# Reshaping a nanobody against D-aminoacyl-tRNA deacylase

The target was the D-aminoacyl-tRNA deacylase of *Fusobacterium nucleatum* subsp. *nucleatum*, an enzyme that removes D-amino acids from mischarged tRNAs.

Target sequence: MRTVIQRVKYAKVSVDGKILGEINKGLLVLLGITHEDSIKEVKWLVNKTKNLRIFEDEEEKMNLSLEDVKGKALIISQFTLYGNSIKGNRPSFIDAAKPDLAKDLYLKFIEELKSFDIETQEGEFGADMKVELLNDGPVTIIIDTKDANIK

Starting nanobody: QVQLQESGGGLVQAGGSLRLSCAASGFTFSSYFIGWYRQAPGKEREFVAWINGRGDELYADSVKGRFTISRDNAKNTVYLQMNSLKPEDTAVYYCARPGATTSGSYDYWGQGTQVTVSS

A model of the two together, with the target as the first chain:
């Protein structure tokens, strides 16, 4: 399971000119699912996302989490995070999970995050989304569960 | 109302080719992914290919290199070009569009078109 997490002043997602999700101060989370992912990866990544210390305190040090600043999260399903362009300029998506697994775990990620009383906004799975954001910093963190020792 | 209608199925000999079409209506076609699925007799429906509005493609391993998904947004149509057909490709082929946030499946399905590959 792979995330690209961006600290934002604001973010919004639209489909067909209609806004589906919008946040102010918080995190834009792009979420990619691979074939062997399960609820274990969801729970681990949600815990990392909510506790990631990338918001600045009064001394301008990145010591505060999303929860500490009462920030919001916008969660976007993005299978292209598993795009592989090593062998050519057209990406291969062989490692991206099939739609049914990807949709199931995307929705579970959102449910898990909401269970910690984090205001969570979402896109629409399987739609061509227009995502607008102002990255605050910039600050961008990439987390892949393959680099973690998850049981 | 969202409607999907497959066509182009038929009988073909092994090693042959066939092109399926999926005509879509009742939604902004370019705003959604469209997928092909298939169901062989006595088996579960399985994923074949998926294409987004920009033309990014995803394939099942069993068809990669033999099948090509494409879309024509002007005609509201998705195509499945099937080459080097094998008897194992015999199935009813369905096109599908993802629905709202319900987990686990596509919400909108076509009626299906039969593909039969003889040895």
């Amino acid at each position: 399971m792979r995330t690209v997490i961006q600290r934002v002043k604001y973010a919004k997602v639209s489909v067909d000119g209609k806004i589906l999700g919008e946040i102010n101060k918080g995190l834009l989370v792009l979420l990619g699912i691979t074939h062997e992912d399960s609820i274990k990866e969801v729970k681990w990544l949600v815990n990392k996302t909510k506790n990631l210390r990338i918001f600045e305190d009064e001394e301008e040090k990145m010591n505060l989490s999303l929860e500490d600043v009462k920030g919001k999260a916008l969660i976007i399903s993005q299978f292209t995070l598993y795009g592989n362009s090593i062998k050519g300029n057209r990406p291969s998506f062989i490692d991206a999970a099939k739609p049914d697994l990807a949709k199931d775990l995307y929705l579970k990620f959102i449910e898990e995050l909401k269970s910690f009383d984090i205001e969570t906004q979402e896109g629409e799975f399987g739609a061509d989304m227009k995502v607008e954001l102002l990255n605050d910093g910039p600050v961008t963190i990439i987390i892949d569960t393959k680099d973690a020792n998850i049981k | 109302q969202v409607q999907l209608q497959e066509s182009g199925g038929g009988l073909v000999q092994a090693g042959g080719s066939l092109r399926l079409s999926c005509a879509a209506s009742g939604f902004t076609f370019s705003s959604y992914f469209i997928g092909w699925y298939r169901q062989a007799p006595g088996k579960e429906r399985e994923f074949v290919a998926w294409i987004n509005g920009r033309g990014d493609e995803l394939y099942a391993d069993s068809v990669k290199g033999r099948f090509t998904i494409s879309r024509d947004n002007a005609k509201n149509t998705v195509y499945l070009q099937m080459n080097s057909l094998k008897p194992e490709d015999t199935a009813v082929y369905y096109c599908a569009r993802p629905g709202a946030t319900t987990s686990g499946s596509y919400d909108y399905w076509g009626q299906g078109t039969q593909v039969t590959v003889s040895s």

The site centred on a target loop running from G123 to D128. Around it lay the aromatic residues F79 and F93, the acidic D16 and E122, and a helix bearing P99, D100, K103, L107 and I110. At the start, binder S31 and F33 made backbone hydrogen bonds to the loop, while binder F47 and W50 rested against target P99.

Residues are numbered sequentially along each chain, without an antibody numbering scheme. Every structure and every effect on binding described here came from computation rather than experiment.

## 1. N52T/R54G

A pair of CDR2 substitutions, N52T/R54G, gave what was predicted to be a far better binder. N52 had only grazed target F79, whereas threonine packed against it, plausibly helped by its methyl group. Position 54 stayed at the margin of target D128.

Farther away, binder A100 in CDR3 settled against target K103 and L107 and formed a backbone hydrogen bond with F125, while binder P98 left target G126. Neither substitution was tested alone, so the credit belonged to the pair. This mutant became the working design.

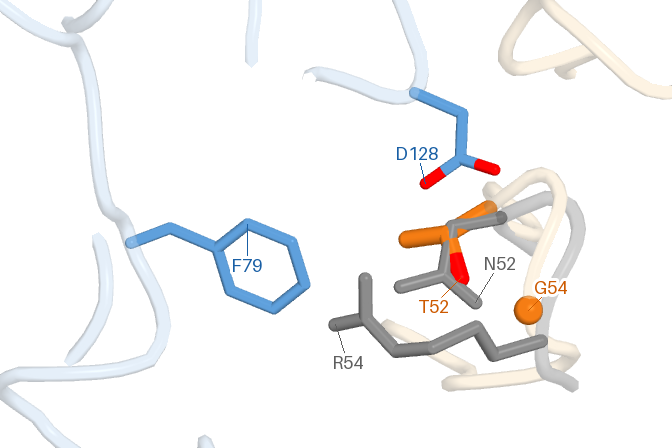
N52T/R54G near target F79 and D128, with old side chains in gray, new ones in orange and target residues in blue. These views use one predicted model apiece and draw its polar contacts as dashes; the text follows the consensus of the predictions, so the two can differ.

## 2. T102N

T102N, in CDR3, weakened predicted binding. Threonine had packed against target I110 and E122 and hydrogen-bonded to E122 through both backbone and side chain. Asparagine kept only the E122 packing, and binder A100 lost its recently gained contacts. Threonine probably suited this spot because it offered a hydroxyl to the acid and a methyl group to the nonpolar helix surface. T102 stayed.

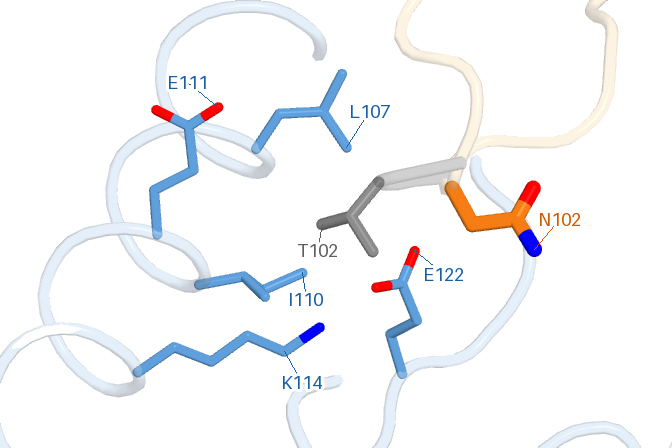
T102N among target L107, I110, E111, K114 and E122.

## 3. F33I

Compared with the working design, the CDR1 mutant F33I was computed to bind worse. The phenylalanine had spanned target F79, G126 and A127. Isoleucine preserved the packing and backbone hydrogen bond at G126 but lost the others, and binder F47 came away from target K98. A hydrophobic side chain was apparently not enough without the ring's reach, and F33 was retained.

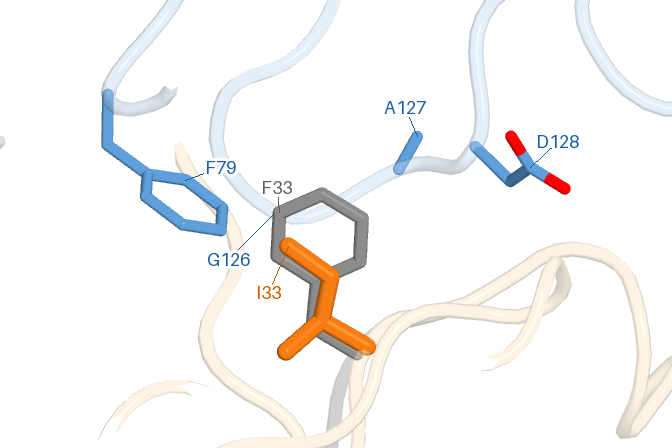
F33I beside target F79, G126, A127 and D128.

## 4. Y32R/D107K

In this nanobody, Y32R/D107K sharply reduced modelled binding. Locally, the new charges looked well matched. R32 in CDR1 formed salt bridges with target D16 and E124. In CDR3, D107 had bridged to target K103 while sitting near the like-charged D100, and lysine bridged to D100 instead.

However, binder A100 lost its helix packing and its backbone bond to target F125. That disturbance may have outweighed the added ion pairs. Both substitutions were dropped.

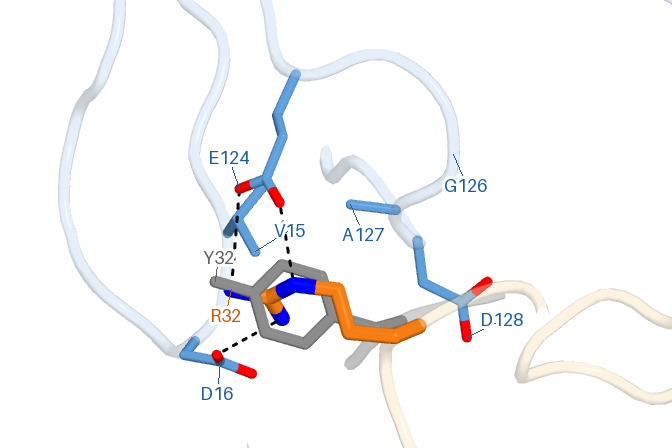
Y32R with target V15, D16, E124 and G126 to D128.

## 5. L58E/D107S

Changes in CDR2 and CDR3, L58E/D107S, produced a far worse predicted binder. L58 had lain against target F93, and D107 had paired with target K103. The mutant could not be placed reliably on the target, so its contacts were unknown. Putting a charge beside an aromatic ring and removing a salt bridge could each have hurt. The working design was unchanged.

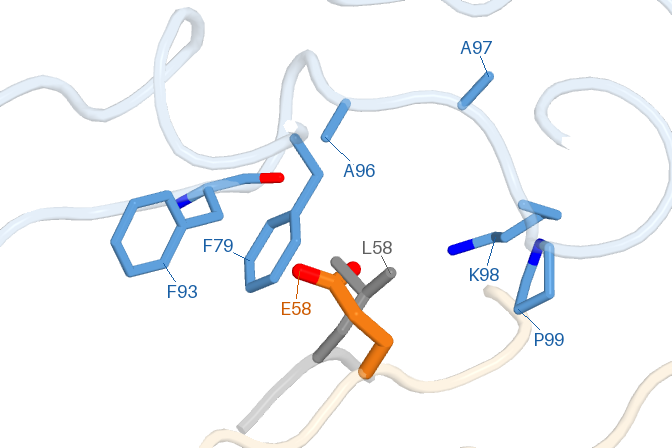
L58E with target F79, F93 and A96 to P99.

## 6. G54N

G54N had essentially no effect on computed binding. Like glycine and the original arginine, asparagine at this CDR2 position only brushed target D128. Binder Y106 gained packing against target E124, with no evident benefit. Position 54 seemed to contribute little directly, and glycine remained.

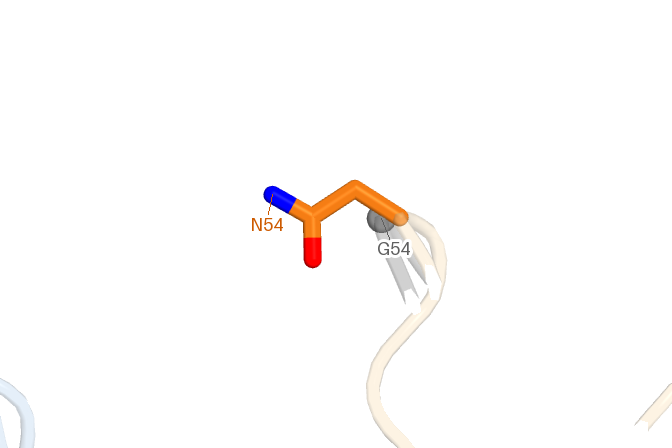
G54N, with no target residue close enough to be drawn.

## 7. A100G

Against the working design, the CDR3 mutant A100G was predicted to bind far better. Removing the methyl group gave up packing against target K103 and L107 but preserved the backbone hydrogen bond with F125. The backbones of binder G99 and Y106 now hydrogen-bonded to target K103, and binder W50 gained contact with target G126.

Glycine's small size and backbone freedom probably let the loop sit more favorably, so that a local loss was repaid by neighboring residues. A100G joined the working design.

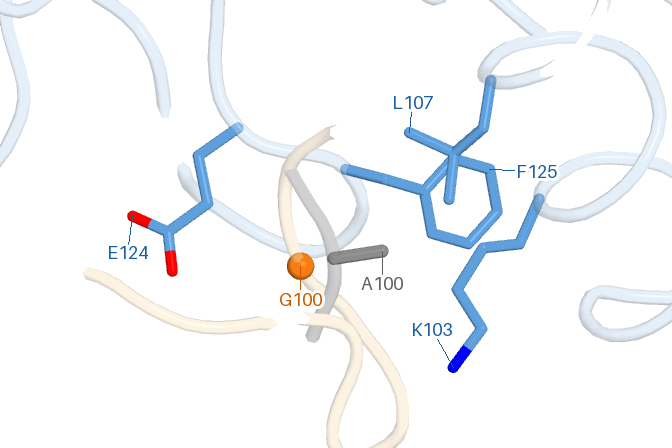
A100G beside target K103, L107, E124 and F125.

## 8. S30Y/F33D

In the updated design, the CDR1 pair S30Y/F33D greatly reduced predicted binding. Position 30 remained peripheral, with tyrosine just skimming target D16 and D128. Aspartate at 33 held on to target G126 but lost the ring's packing against F79, A127 and D128. Binder W50 and Y106 also lost contacts.

Given the earlier F33I result, losing the ring was the likelier cause, although this mutant did not separate the two changes. Neither was kept.

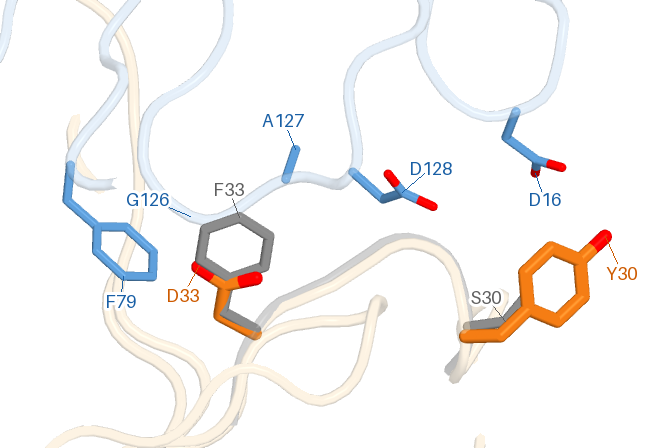
S30Y/F33D with target D16, F79, G126, A127 and D128.

## 9. S31D

A single CDR1 substitution, S31D, yielded a far worse binder in the prediction. Aspartate retained serine's backbone bond with target D128 and added a hydrogen bond to the backbone of target D16, but it also brought its negative charge close to that residue's own. Binder T28 stopped packing against D16, and binder Y106 lost its backbone bond to target K103. Repulsion plausibly outweighed the new hydrogen bonding, and serine stayed.

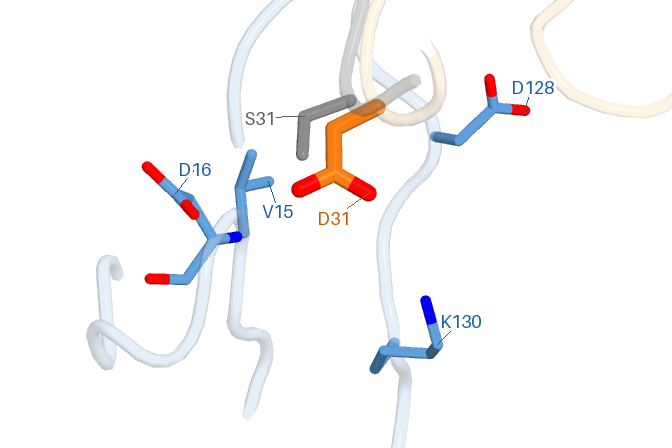
S31D near target V15, D16, D128 and K130.

## 10. G99A

G99A, in CDR3, weakened modelled binding. Glycine's backbone had hydrogen-bonded to target K103, whereas alanine made only glancing contact with K103, E124 and F125. Binder Y106 lost its backbone bond to K103 too, although binder Y32 gained a hydrogen bond to E124. Even a methyl group seemed to unsettle the loop around the target lysine, and the mutant was set aside.

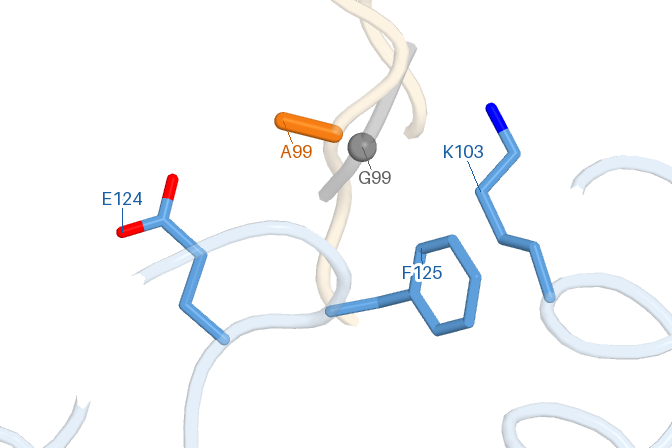
G99A beside target K103, E124 and F125.

## 11. S30R/P98W

Relative to the working design, S30R/P98W was expected to bind about equally well. Arginine at 30, like serine, scarcely reached target D128. In CDR3, tryptophan packed against target P99, D100, K103 and F125, where proline had made little contact, but binder D107 lost its salt bridge to K103. The gain and loss may have cancelled out. The pair was not carried forward.

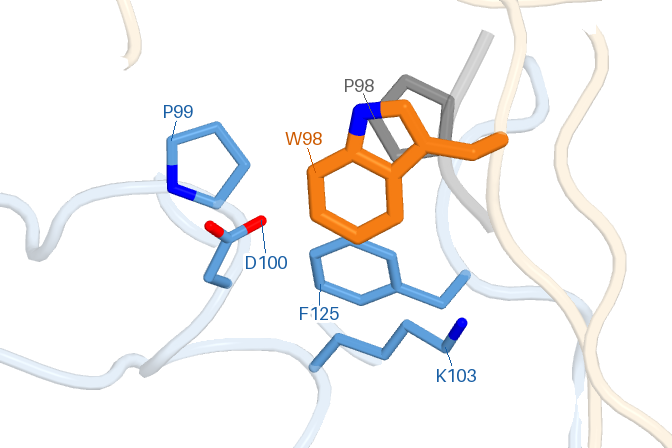
P98W with target P99, D100, K103 and F125.

## 12. T28R/T101H

In this binder, T28R/T101H strongly reduced computed binding. In CDR1, arginine replaced threonine's hydrogen bond to target D16 with a salt bridge. In CDR3, T101 had rested on target E124, while histidine lay against E122 and hydrogen-bonded to the backbone of G123.

Its neighbors lost their footing: binder G99 and G100 no longer bonded to target K103 and F125, and binder T102 left target I110. This suggested a displaced CDR3, though neither substitution could be blamed alone. Both threonines stayed.

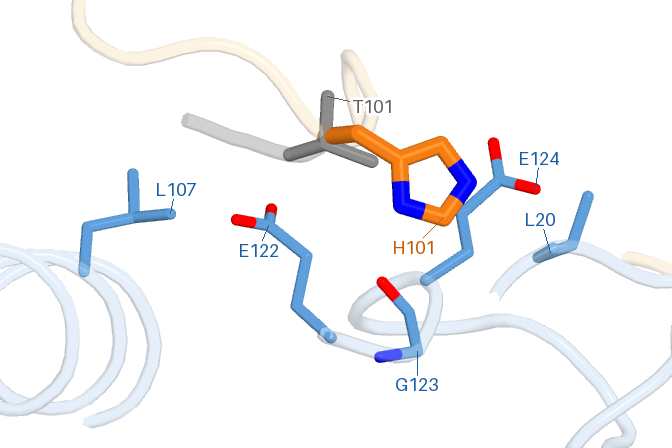
T101H among target L20, L107, E122, G123 and E124.

## 13. G100T/T102G

A double change within CDR3, G100T/T102G, made a far worse predicted binder. Threonine at 100 lost the backbone bond to target F125. Glycine at 102 gave up the hydrogen bonds to target E122 and the packing against L107, I110 and E122. Binder G99, S105 and Y106 all released target K103.

Adding bulk at 100 and removing it at 102 probably both contributed, in keeping with the earlier single substitutions. The mutant was discarded.

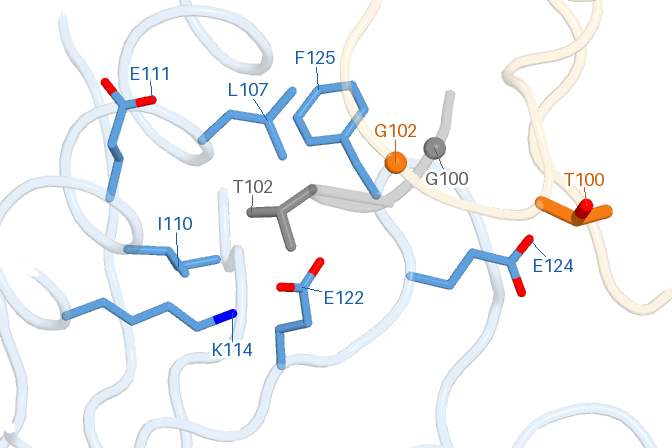
G100T/T102G with target L107, I110, E111, K114, E122, E124 and F125.

## 14. F33I with glycine at 100

F33I, now tried in the design carrying A100G, greatly weakened predicted binding. Isoleucine again kept its hold on target G126 while losing F79 and A127, and this time D128 as well. Binder W50 also left G126, and binder Y106 lost its backbone bond to target K103. Those contacts had arrived with A100G, which may explain why the penalty was larger than before. F33 was again retained.

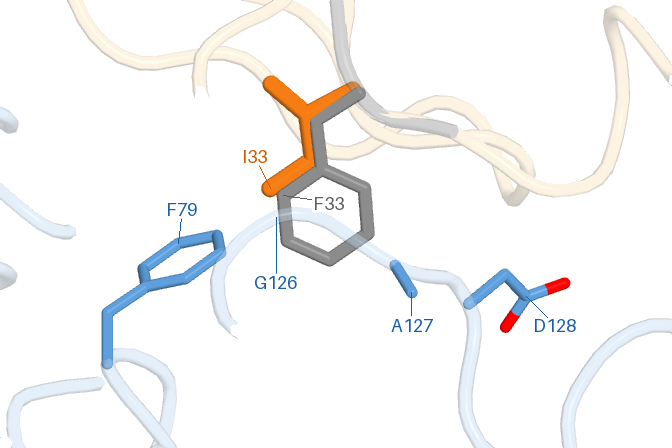
F33I with target F79 and G126 to D128.

## 15. E57M/G99M

Compared with the working design, E57M/G99M was modelled to bind worse. In CDR2, glutamate had only grazed target F93, and methionine did little more near R90 and F93. M99 kept its backbone bond to target K103, unlike the earlier alanine. However, binder Y106 lost its hydrogen bonds to target K103 and E124, and binder W50 left target G126.

Both mutants that replaced G99 thus lost the Y106 bond to K103, suggesting an indirect cost of a side chain at 99, though E57M may also have mattered. Neither substitution was adopted.

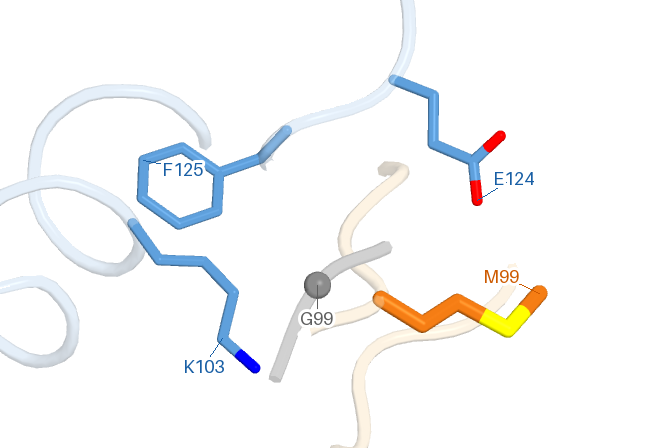
G99M beside target K103, E124 and F125.

## The final design

The best design was mutant 7, carrying N52T/R54G/A100G. It was predicted to bind far better than the starting nanobody, and its interface was modelled with confidence.

Final sequence: QVQLQESGGGLVQAGGSLRLSCAASGFTFSSYFIGWYRQAPGKEREFVAWITGGGDELYADSVKGRFTISRDNAKNTVYLQMNSLKPEDTAVYYCARPGGTTSGSYDYWGQGTQVTVSS

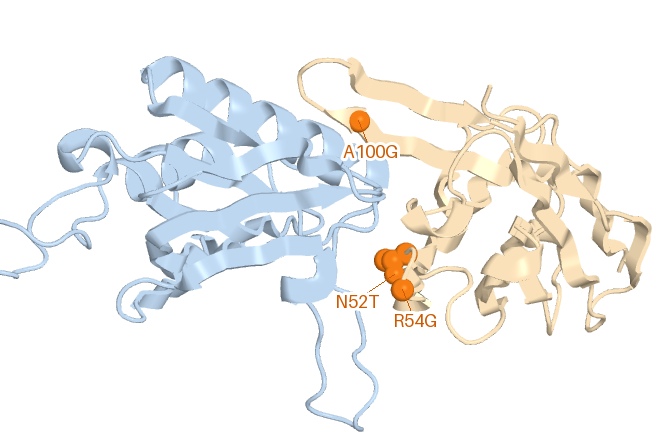
The final complex, with the target in pale blue, the binder in pale orange and the side chains changed by N52T/R54G/A100G as orange spheres.

## What this target wants from a binder

The predictions favored backbone pairing with the target loop, through binder S31 to D128, F33 to G126 and G100 to F125. They preferred an aromatic ring at binder position 33, reaching target F79, and favored T52 together with G54. Binder F47, W50 and L58 supplied further nonpolar contact, although none was tested alone.

In CDR3, the predictions favored glycine at 99 and 100, apparently allowing binder G99, S105, Y106 and D107 to gather around target K103. At 102 they favored threonine, which combined hydrogen bonding to target E122 with packing against L107 and I110.

They argued against an acid at binder position 31 near target D16, a smaller nonaromatic residue at 33, and added bulk at 99 or 100. New salt bridges or extra packing brought no predicted gain in mutants that also lost CDR3 bonds to target K103 or F125.